# Reading a nanobody interface, one variant at a time

The target was a DUF6036 domain-containing protein from Nitrososphaerota, and the binder was a 121-residue nanobody. Every structure and outcome described here was computed, and none comes from a binding measurement.

Target sequence: MNSLVNEALQITKELGDVIFIGALATYMHTKNARDSRDIDFVVENSISDEELISKNYHKSTTGKQPWFTPRGFKIDIYTRGIPGVSFDKIIENSKKFAIKNKKEIRVLGLESLIIAKHKAARDQDIEDLKNIAMHRLNQIDWNVVQEITNDEFMTKQIKTDIKFLSK

Starting nanobody: QVQLQESGGGVVGPGGSLRLACAFSGRPVSEYSVAWFRQTPGEERDFVAAISKLFDVTSYGDFVEGRFTITRDNAKNTVNLQMNFLKPEDTADYYCAAQEISSDDPSKTYWGQGTQVTVSS

This is the structural model for those sequences.
């Protein structure tokens, strides 16, 4: 995880103020996350292929996503919201974490992370939701979840499933 | 496209029982989180009960705990609400609702037409 955090700092330096999601965001909130080799993030403005190439980022051999950083980390770049969370809510709920030497990284907020993983519901997302439920249950702001989902039904389902996973 | 049809409403005396069914057509009930809501004229909808898609975990509104039971029946493609020890305060229109958890569109909540429950003294 130290190598992922260091790479996130480099991405921030090279590409600007981005919002990290996925396993890195889960780690920053819980300090207890599954291993991952991928770094995913949201950007406010799309980044052209030419700009990425000029900064020594390169594509996979298939010519589509994913991209790779100059140091070889696999990345996915999101330019609009993520499943279950609009772009405006990603910005509003995002959280900055201080790293050594007064540097920061910006990650998806805890409530947004829960919504996105609950909606994706892959085995790795369920594992991440269990981790969050066991370590951060009391830090989840359910009013913020409701504001993001704007859906009482969905909010109640997420809350019920998170409480189940915490046992 | 999924369609929901409620049935089982009617008139019952206090302390009586009714069993509501929400029949799914077009898609399997197993693909959805399902909830029951109720509404009296001029009031907001009240949450009654839900069953989650991911874990079949049930939840109930505070006023219903202990008296109602929600179940999923994949074989009959239904979600049922067993309502026991009914009170006059339970008189309402009862609606089922379904959401496909993997949908990216929150407007994709599917509603039934409702079924009337009347508990008369």
């Amino acid at each position: 995880m130290n190598s992922l955090v260091n790479e996130a700092l480099q991405i921030t330096k090279e590409l600007g103020d981005v919002i990290f999601i996925g396993a890195l965001a889960t780690y920053m909130h819980t300090k207890n996350a599954r291993d991952s080799r991928d770094i995913d993030f949201v950007v406010e403005n799309s980044i052209s292929d030419e700009e990425l190439i000029s900064k020594n980022y390169h594509k996979s051999t298939t010519g589509k996503q994913p991209w790779f950083t100059p140091r070889g980390f696999k990345i996915d770049i999101y330019t609009r919201g993520i499943p279950g969370v609009s772009f405006d809510k990603i910005i509003e709920n995002s959280k900055k974490f201080a790293i050594k030497n007064k540097k920061e990284i910006r990650v998806l907020g805890l409530e947004s992370l829960i919504i996105a993983k609950h909606k994706a519901a892959r085995d790795q997302d369920i594992e991440d939701l269990k981790n969050i439920a066991m370590h951060r249950l009391n830090q989840i702001d359910w009013n913020v979840v409701q504001e993001i989902t704007n859906d009482e039904f969905m909010t109640k389902q997420i809350k019920t499933d998170i409480k189940f996973l915490s046992k | 496209q999924v369609q929901l049809q409620e049935s089982g409403g009617g008139v019952v005396g206090p302390g009586g029982s009714l069993r509501l069914a929400c029949a799914f057509s077009g898609r399997p009930v197993s693909e959805y989180s399902v909830a029951w809501f109720r509404q009296t004229p001029g009031e907001e909808r009240d949450f009654v009960a839900a069953i989650s898609k991911l874990f079949d975990v049930t939840s109930y509104g505070d006023f219903v705990e202990g008296r109602f039971t929600i179940t999923r029946d994949n074989a009959k493609n239904t979600v049922n609400l067993q309502m026991n020890f009914l009170k006059p305060e339970d008189t309402a229109d009862y609606y089922c609702a379904a959401q496909e958890i993997s949908s990216d569109d929150p407007s994709k909540t599917y509603w039934g037409q409702g079924t009337q429950v009347t508990v008369s003294s």

Residues are numbered sequentially along each chain, without an antibody numbering scheme.

The starting nanobody sat against a mostly helical surface. Its Ser33, Ala35, Phe37, Ala97 and Gln99 gathered around the target's Phe153. CDR2 lay against the target's Thr160, Asp161 and Phe164, while the CDR3 backbone hydrogen-bonded to the target's Lys119. Each step modified the running best, initially this design.

## Step 1: Ala98Glu

Ala98 in CDR3 only grazed the target's Phe153. When Ala98Glu was compared with the running best, its predicted binding was judged far worse. No reliable pose emerged, but a long, charged side chain probably fitted poorly so near an aromatic ring.

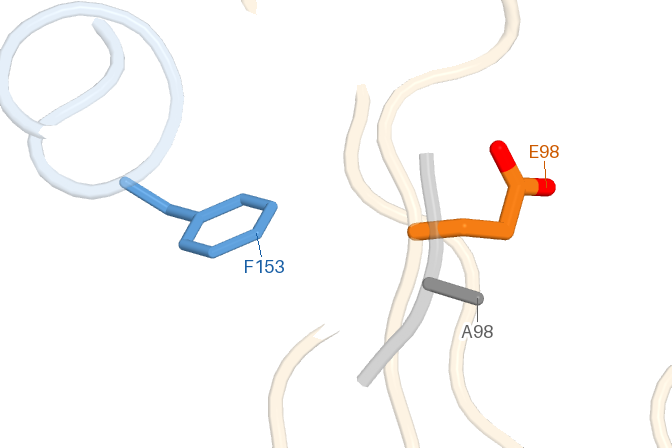
Ala98Glu beside the target's Phe153, with the old side chain in gray, the new one in orange and the target in blue. Throughout, dashed lines are the polar contacts of just the one model drawn; the text goes by what most predictions agree on, which may be fewer bonds.

## Step 2: Ser52Gln

Ser52 in CDR2 hydrogen-bonded to the target's Asp161. The Ser52Gln variant was expected to bind more weakly than the running best, and its placement was uncertain. Glutamine can also donate hydrogen bonds, but may have been too long for this one.

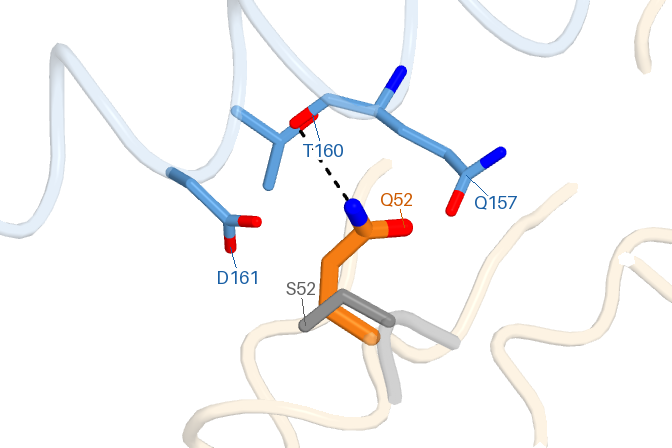
Ser52Gln with the target's Gln157, Thr160 and Asp161.

## Step 3: Phe55Tyr

Phe55 in CDR2 nestled among the target's Ile126, Asp161, Phe164 and Leu165. The prediction placed Phe55Tyr far below the running best, without a dependable pose. Tyrosine adds only a hydroxyl, suggesting that this largely hydrophobic site had little tolerance for extra length or polarity.

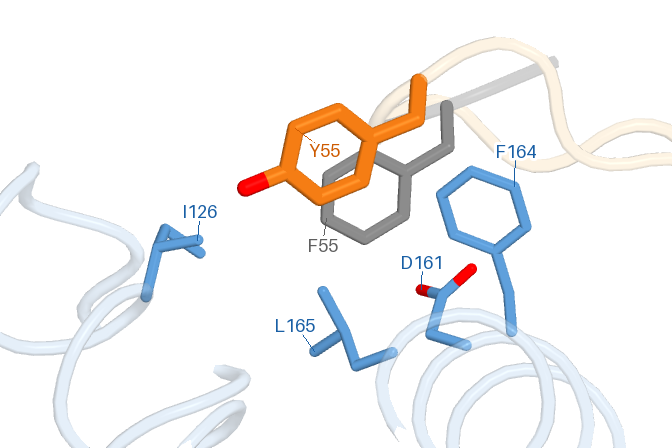
Phe55Tyr with the target's Ile126, Asp161, Phe164 and Leu165.

## Step 4: Ser33Met/Phe55Ile/Ser102Asp

Ser33 in CDR1 rested against the target's Phe153 and Gln157, the binder's Phe55 occupied its hydrophobic site, and Ser102 in CDR3 brushed the target's Lys119. Predicted affinity for this variant was severely compromised. Its pose was unresolved. Losing the aromatic ring may have contributed, though the three effects could not be separated.

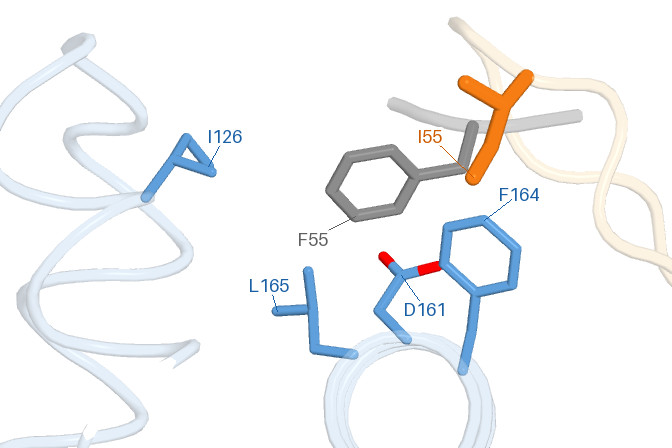
Phe55Ile, laid onto the earlier design's pose, with the target's Ile126, Asp161, Phe164 and Leu165.

## Step 5: Ser33Val/Ala35Arg/Phe55Gln

Ser33 and Ala35 in CDR1 both touched the target's Phe153, and were replaced along with the binder's Phe55. In modelled binding, the advantage went heavily to the running best. The variant could not be placed reliably. Arginine and glutamine both brought polar groups to hydrophobic contacts, a plausible cost.

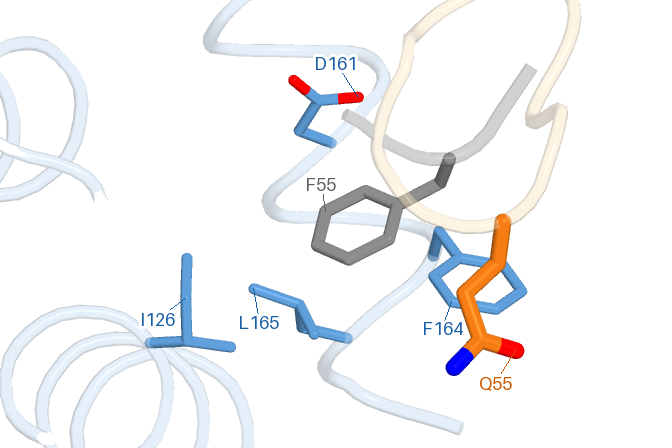
Phe55Gln with the target's Ile126, Asp161, Phe164 and Leu165.

## Step 6: Ile51Gly/Phe55Trp/Ser102Gly

The binder's Ile51 and Ser102 lightly touched the target's Gln157 and Lys119, respectively. Both became glycine, while the ring at position 55 grew larger. This combination greatly impaired predicted binding and left no trustworthy pose. Tryptophan may have been too bulky, or removing Ile51 may have loosened CDR2.

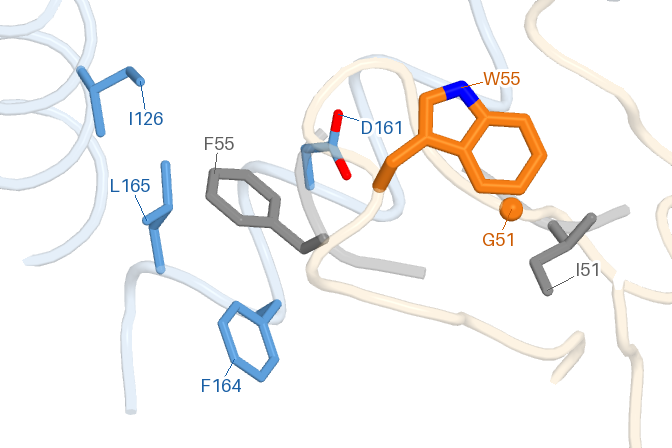
Phe55Trp and Ile51Gly with the target's Ile126, Asp161, Phe164 and Leu165.

## Step 7: Ser52Thr

The binder's Ser52, hydrogen-bonded to the target's Asp161, gained a methyl group. Set against the running best, Ser52Thr was judged better in predicted binding and was carried forward.

Threonine kept the bond and added packing against the target's Thr160 and Asp161. Elsewhere, the binder's Gln99 gained contact with the target's Met154 and a hydrogen bond to its Gln157, and the binder's Ser102 formed a backbone hydrogen bond to the target's Lys119. The methyl probably filled spare room while leaving the hydroxyl in reach of its partner.

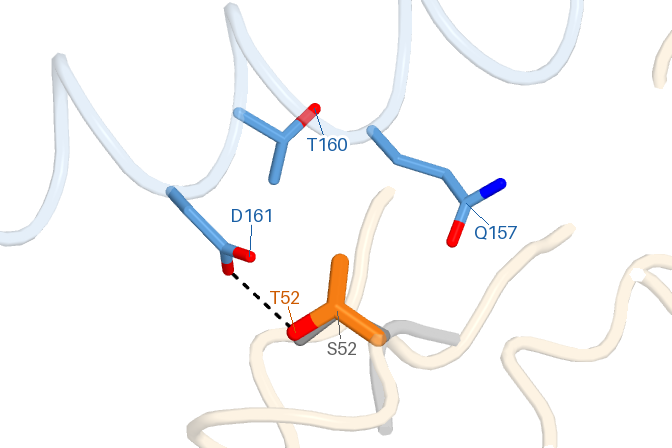
Ser52Thr with the target's Gln157, Thr160 and Asp161.

## Step 8: Ser102Trp

Ser102 in CDR3 now held the target's Lys119 through a backbone hydrogen bond. Ser102Trp was expected to bind far more weakly than the running best.

Tryptophan lost that bond and only skimmed the target's Lys119, Ala120 and Ala121. The binder's Ile101 and Ser103 picked up backbone bonds to the lysine, but its Ser107 lost a bond there and its Ser33 lost contact with the target's Phe153. The bulk seemingly shifted the loop while adding little packing.

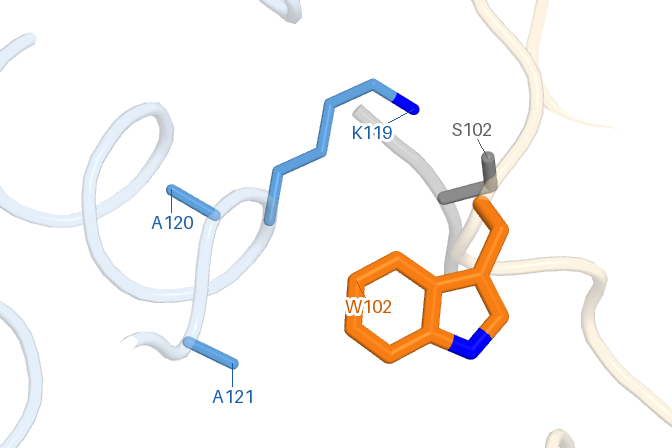
Ser102Trp with the target's Lys119, Ala120 and Ala121.

## Step 9: Phe55Met

The binder's Phe55 still lay against the target's Ile126, Asp161, Phe164 and Leu165. Computed binding put Phe55Met far below the running best, with no convincing pose. Methionine is hydrophobic but flexible, so the site probably depended on phenylalanine's flat, rigid shape too.

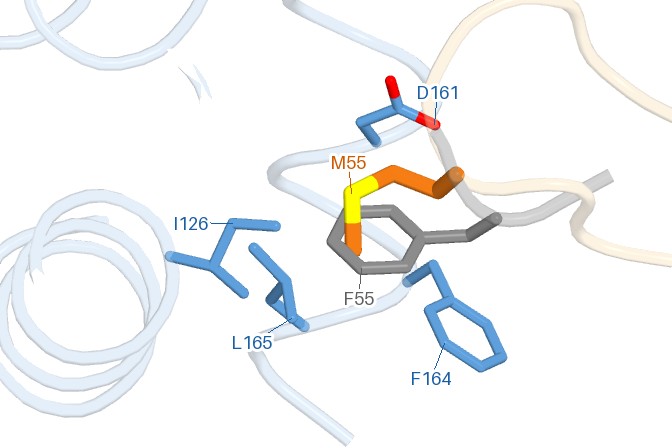
Phe55Met with the target's Ile126, Asp161, Phe164 and Leu165.

## Step 10: Ser59Thr

Ser59 in CDR2 made glancing contact with the target's Thr160. Predicted affinity for Ser59Thr was compromised. The new threonine packed against that residue, but the binder's Ser33 and Ser107 lost their respective contacts with the target's Phe153 and Lys119. The local gain may have nudged the rest of the interface out of position.

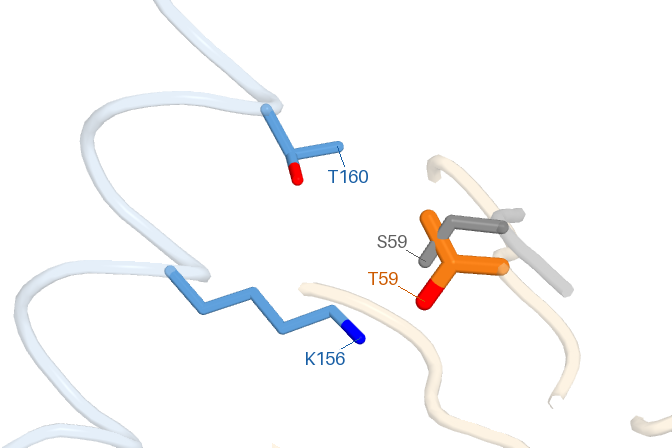
Ser59Thr with the target's Lys156 and Thr160.

## Step 11: Leu54Gln/Ala97Ser/Ser102Trp

Leu54 in CDR2 leaned on the target's His118 and Ala121. In CDR3, Ala97 grazed the target's Phe153 and Ser102 bonded to its Lys119. The predicted binding comparison strongly favored the running best. The variant's pose was uncertain. Ser102Trp had fared badly alone and could have sufficed, leaving the other substitutions' effects unknown.

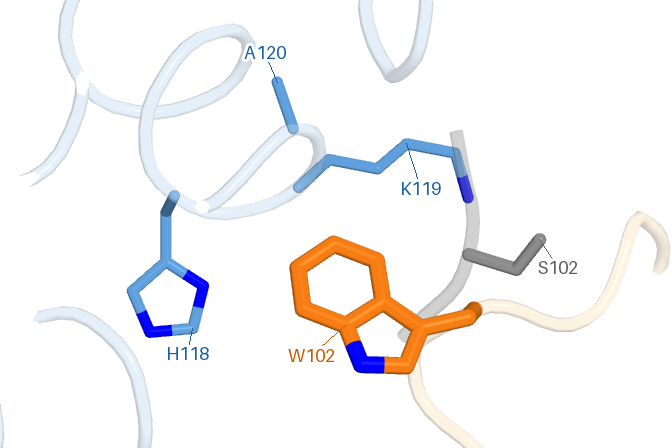
Ser102Trp with the target's His118, Lys119 and Ala120.

## Step 12: Leu54Ile/Val57Asp/Ser103Ala

In CDR2, Leu54 touched the target's His118 and Ala121, and Val57 its Thr160 and Phe164. Ser103 in CDR3 brushed the target's Pro83, Lys119 and Ala120. Together, the substitutions sharply impaired modelled binding, and no clear pose resulted. Placing aspartate's charge beside an aromatic ring was one possible cause.

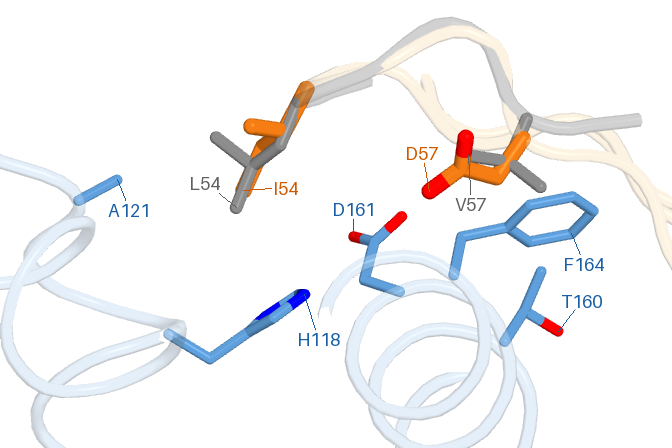
Leu54Ile and Val57Asp with the target's His118, Ala121, Thr160, Asp161 and Phe164.

## Step 13: Ser103Pro/Asp105Glu/Ser107Thr

All three CDR3 residues met the target's Lys119: Ser103 loosely, Asp105 through a backbone hydrogen bond and Ser107 through another hydrogen bond. Weighed against the running best, the variant's predicted binding was judged better, and all three substitutions were kept.

Both bonds survived, Pro103 remained peripheral, and Thr107 added packing against the target's Met154. That contact or a loop stiffened by proline might explain the gain, but no substitution was tested alone.

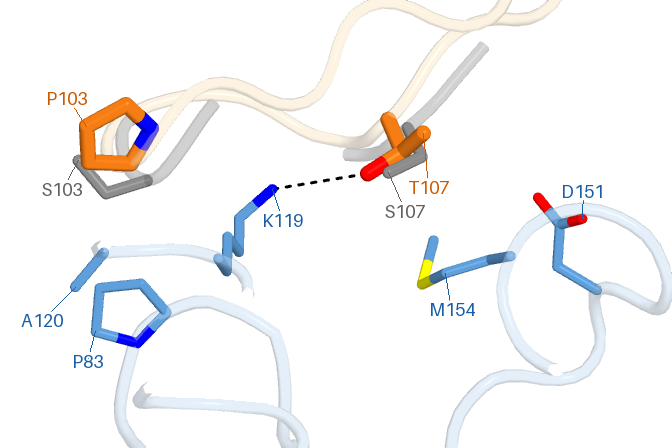
Ser107Thr and Ser103Pro with the target's Pro83, Lys119, Ala120, Asp151 and Met154.

## Step 14: Pro106Gln

Pro106 in CDR3 just reached the target's Lys119. Pro106Gln was expected to show weaker binding than the running best. Glutamine found no lasting target contact. So small a contact change explains little, and proline may have mattered more for the loop's shape.

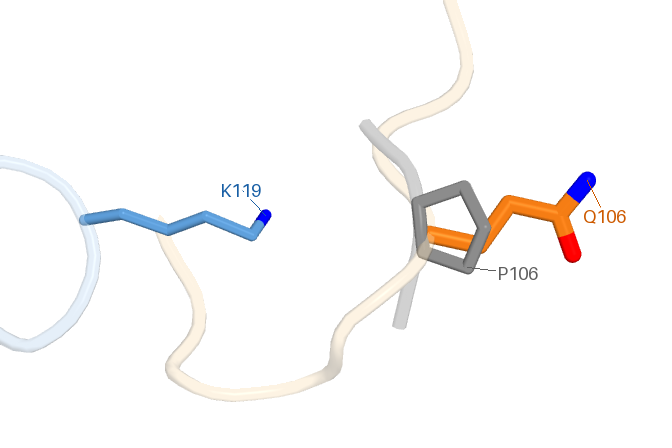
Pro106Gln with the target's Lys119.

## Step 15: Leu54Arg/Val57Ile/Ser102Ile

The binder's Leu54 rested on the target's His118 and Ala121, Val57 on the target's Thr160 and Phe164, and Ser102 bonded to the target's Lys119. The calculation ranked this variant far below the running best.

Arg54 hydrogen-bonded to the backbone of the target's His118 and still touched Ala121. Both isoleucines preserved their predecessors' contacts, and the binder's Pro103 gained packing against the target's Ala120. These contacts do not explain the drop, although all three side chains grew and crowding was possible.

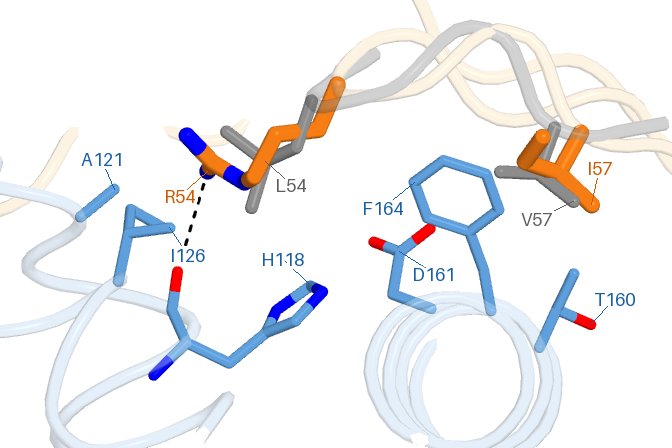
Leu54Arg and Val57Ile with the target's His118, Ala121, Ile126, Thr160, Asp161 and Phe164.

## Step 16: Val57Ala

Val57 in CDR2 lay against the target's Thr160 and Phe164. Predicted affinity for Val57Ala was improved, and the substitution was carried forward. Alanine kept both contacts, while the binder's Ser59 gained packing and a hydrogen bond with the target's Thr160. A smaller nonpolar side chain probably let this stretch settle closer.

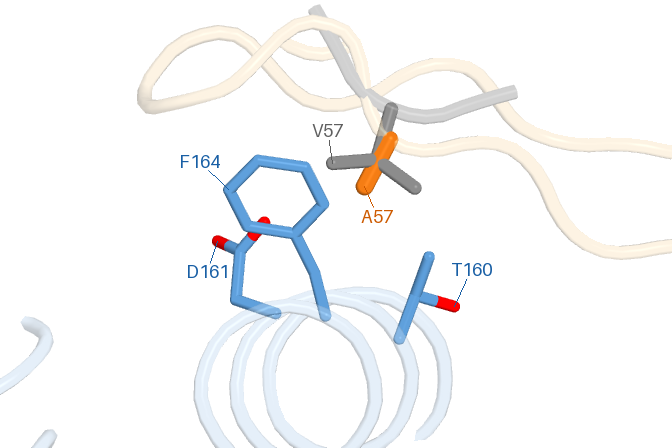
Val57Ala with the target's Thr160, Asp161 and Phe164.

## Step 17: Ser102Gly

Ser102 in CDR3, with its backbone bond to the target's Lys119, was stripped of its side chain. In predicted binding, Ser102Gly and the running best roughly tied, so serine stayed. Glycine made the same bond, suggesting that the backbone did the work here.

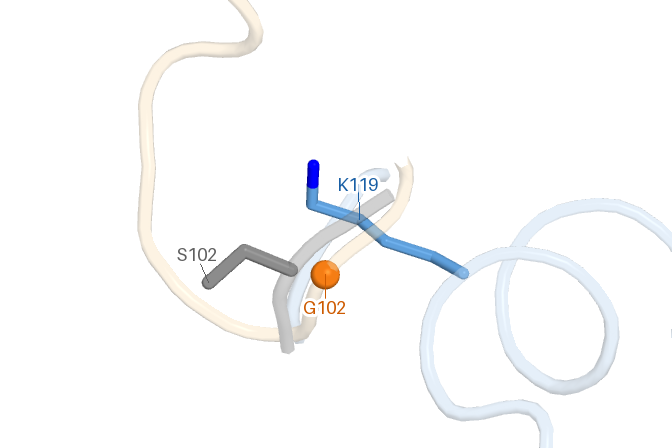
Ser102Gly with the target's Lys119.

## What this target wants from a binder

The best design overall carried Ser52Thr/Val57Ala/Ser103Pro/Asp105Glu/Ser107Thr. It had a confidently modelled interface and was predicted to bind far better than the start.

Final nanobody: QVQLQESGGGVVGPGGSLRLACAFSGRPVSEYSVAWFRQTPGEERDFVAAITKLFDATSYGDFVEGRFTITRDNAKNTVNLQMNFLKPEDTADYYCAAQEISPDEPTKTYWGQGTQVTVSS

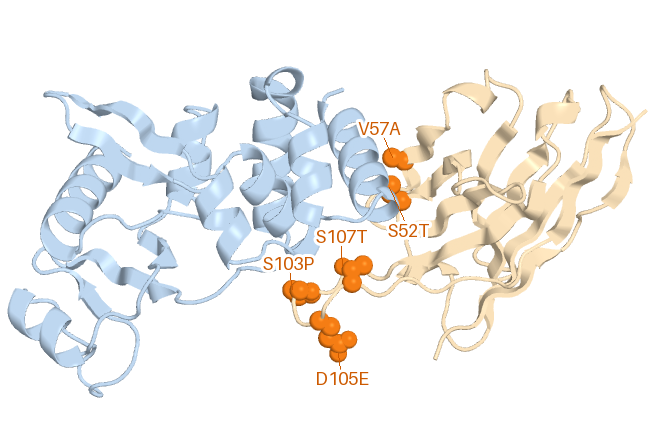
The final complex, with the target in pale blue, the binder in pale orange and side chains that differ from the start as orange spheres.

The predictions favored phenylalanine at binder position 55, against the target's Ile126, Asp161, Phe164 and Leu165. Every variant that replaced it fell far behind, even with tyrosine or methionine alone. Nearby in CDR2, they favored short side chains: threonine at 52 to bond with the target's Asp161, alanine at 57 and serine at 59.

The target's Phe153 formed a second anchor, surrounded by the binder's Ser33, Ala35, Phe37, Ala97 and Gln99. In CDR3, the preferred design held the target's Lys119 through backbone bonds from positions 102 and 105 and a bond from Thr107, with prolines at 103 and 106. Serine or glycine sufficed at 102.

The predictions argued against charges beside either hydrophobic anchor, a long side chain at 52, bulk at 102 and the loss of Pro106. They also showed that a new contact could accompany a worse design, so each substitution is best judged across the whole interface.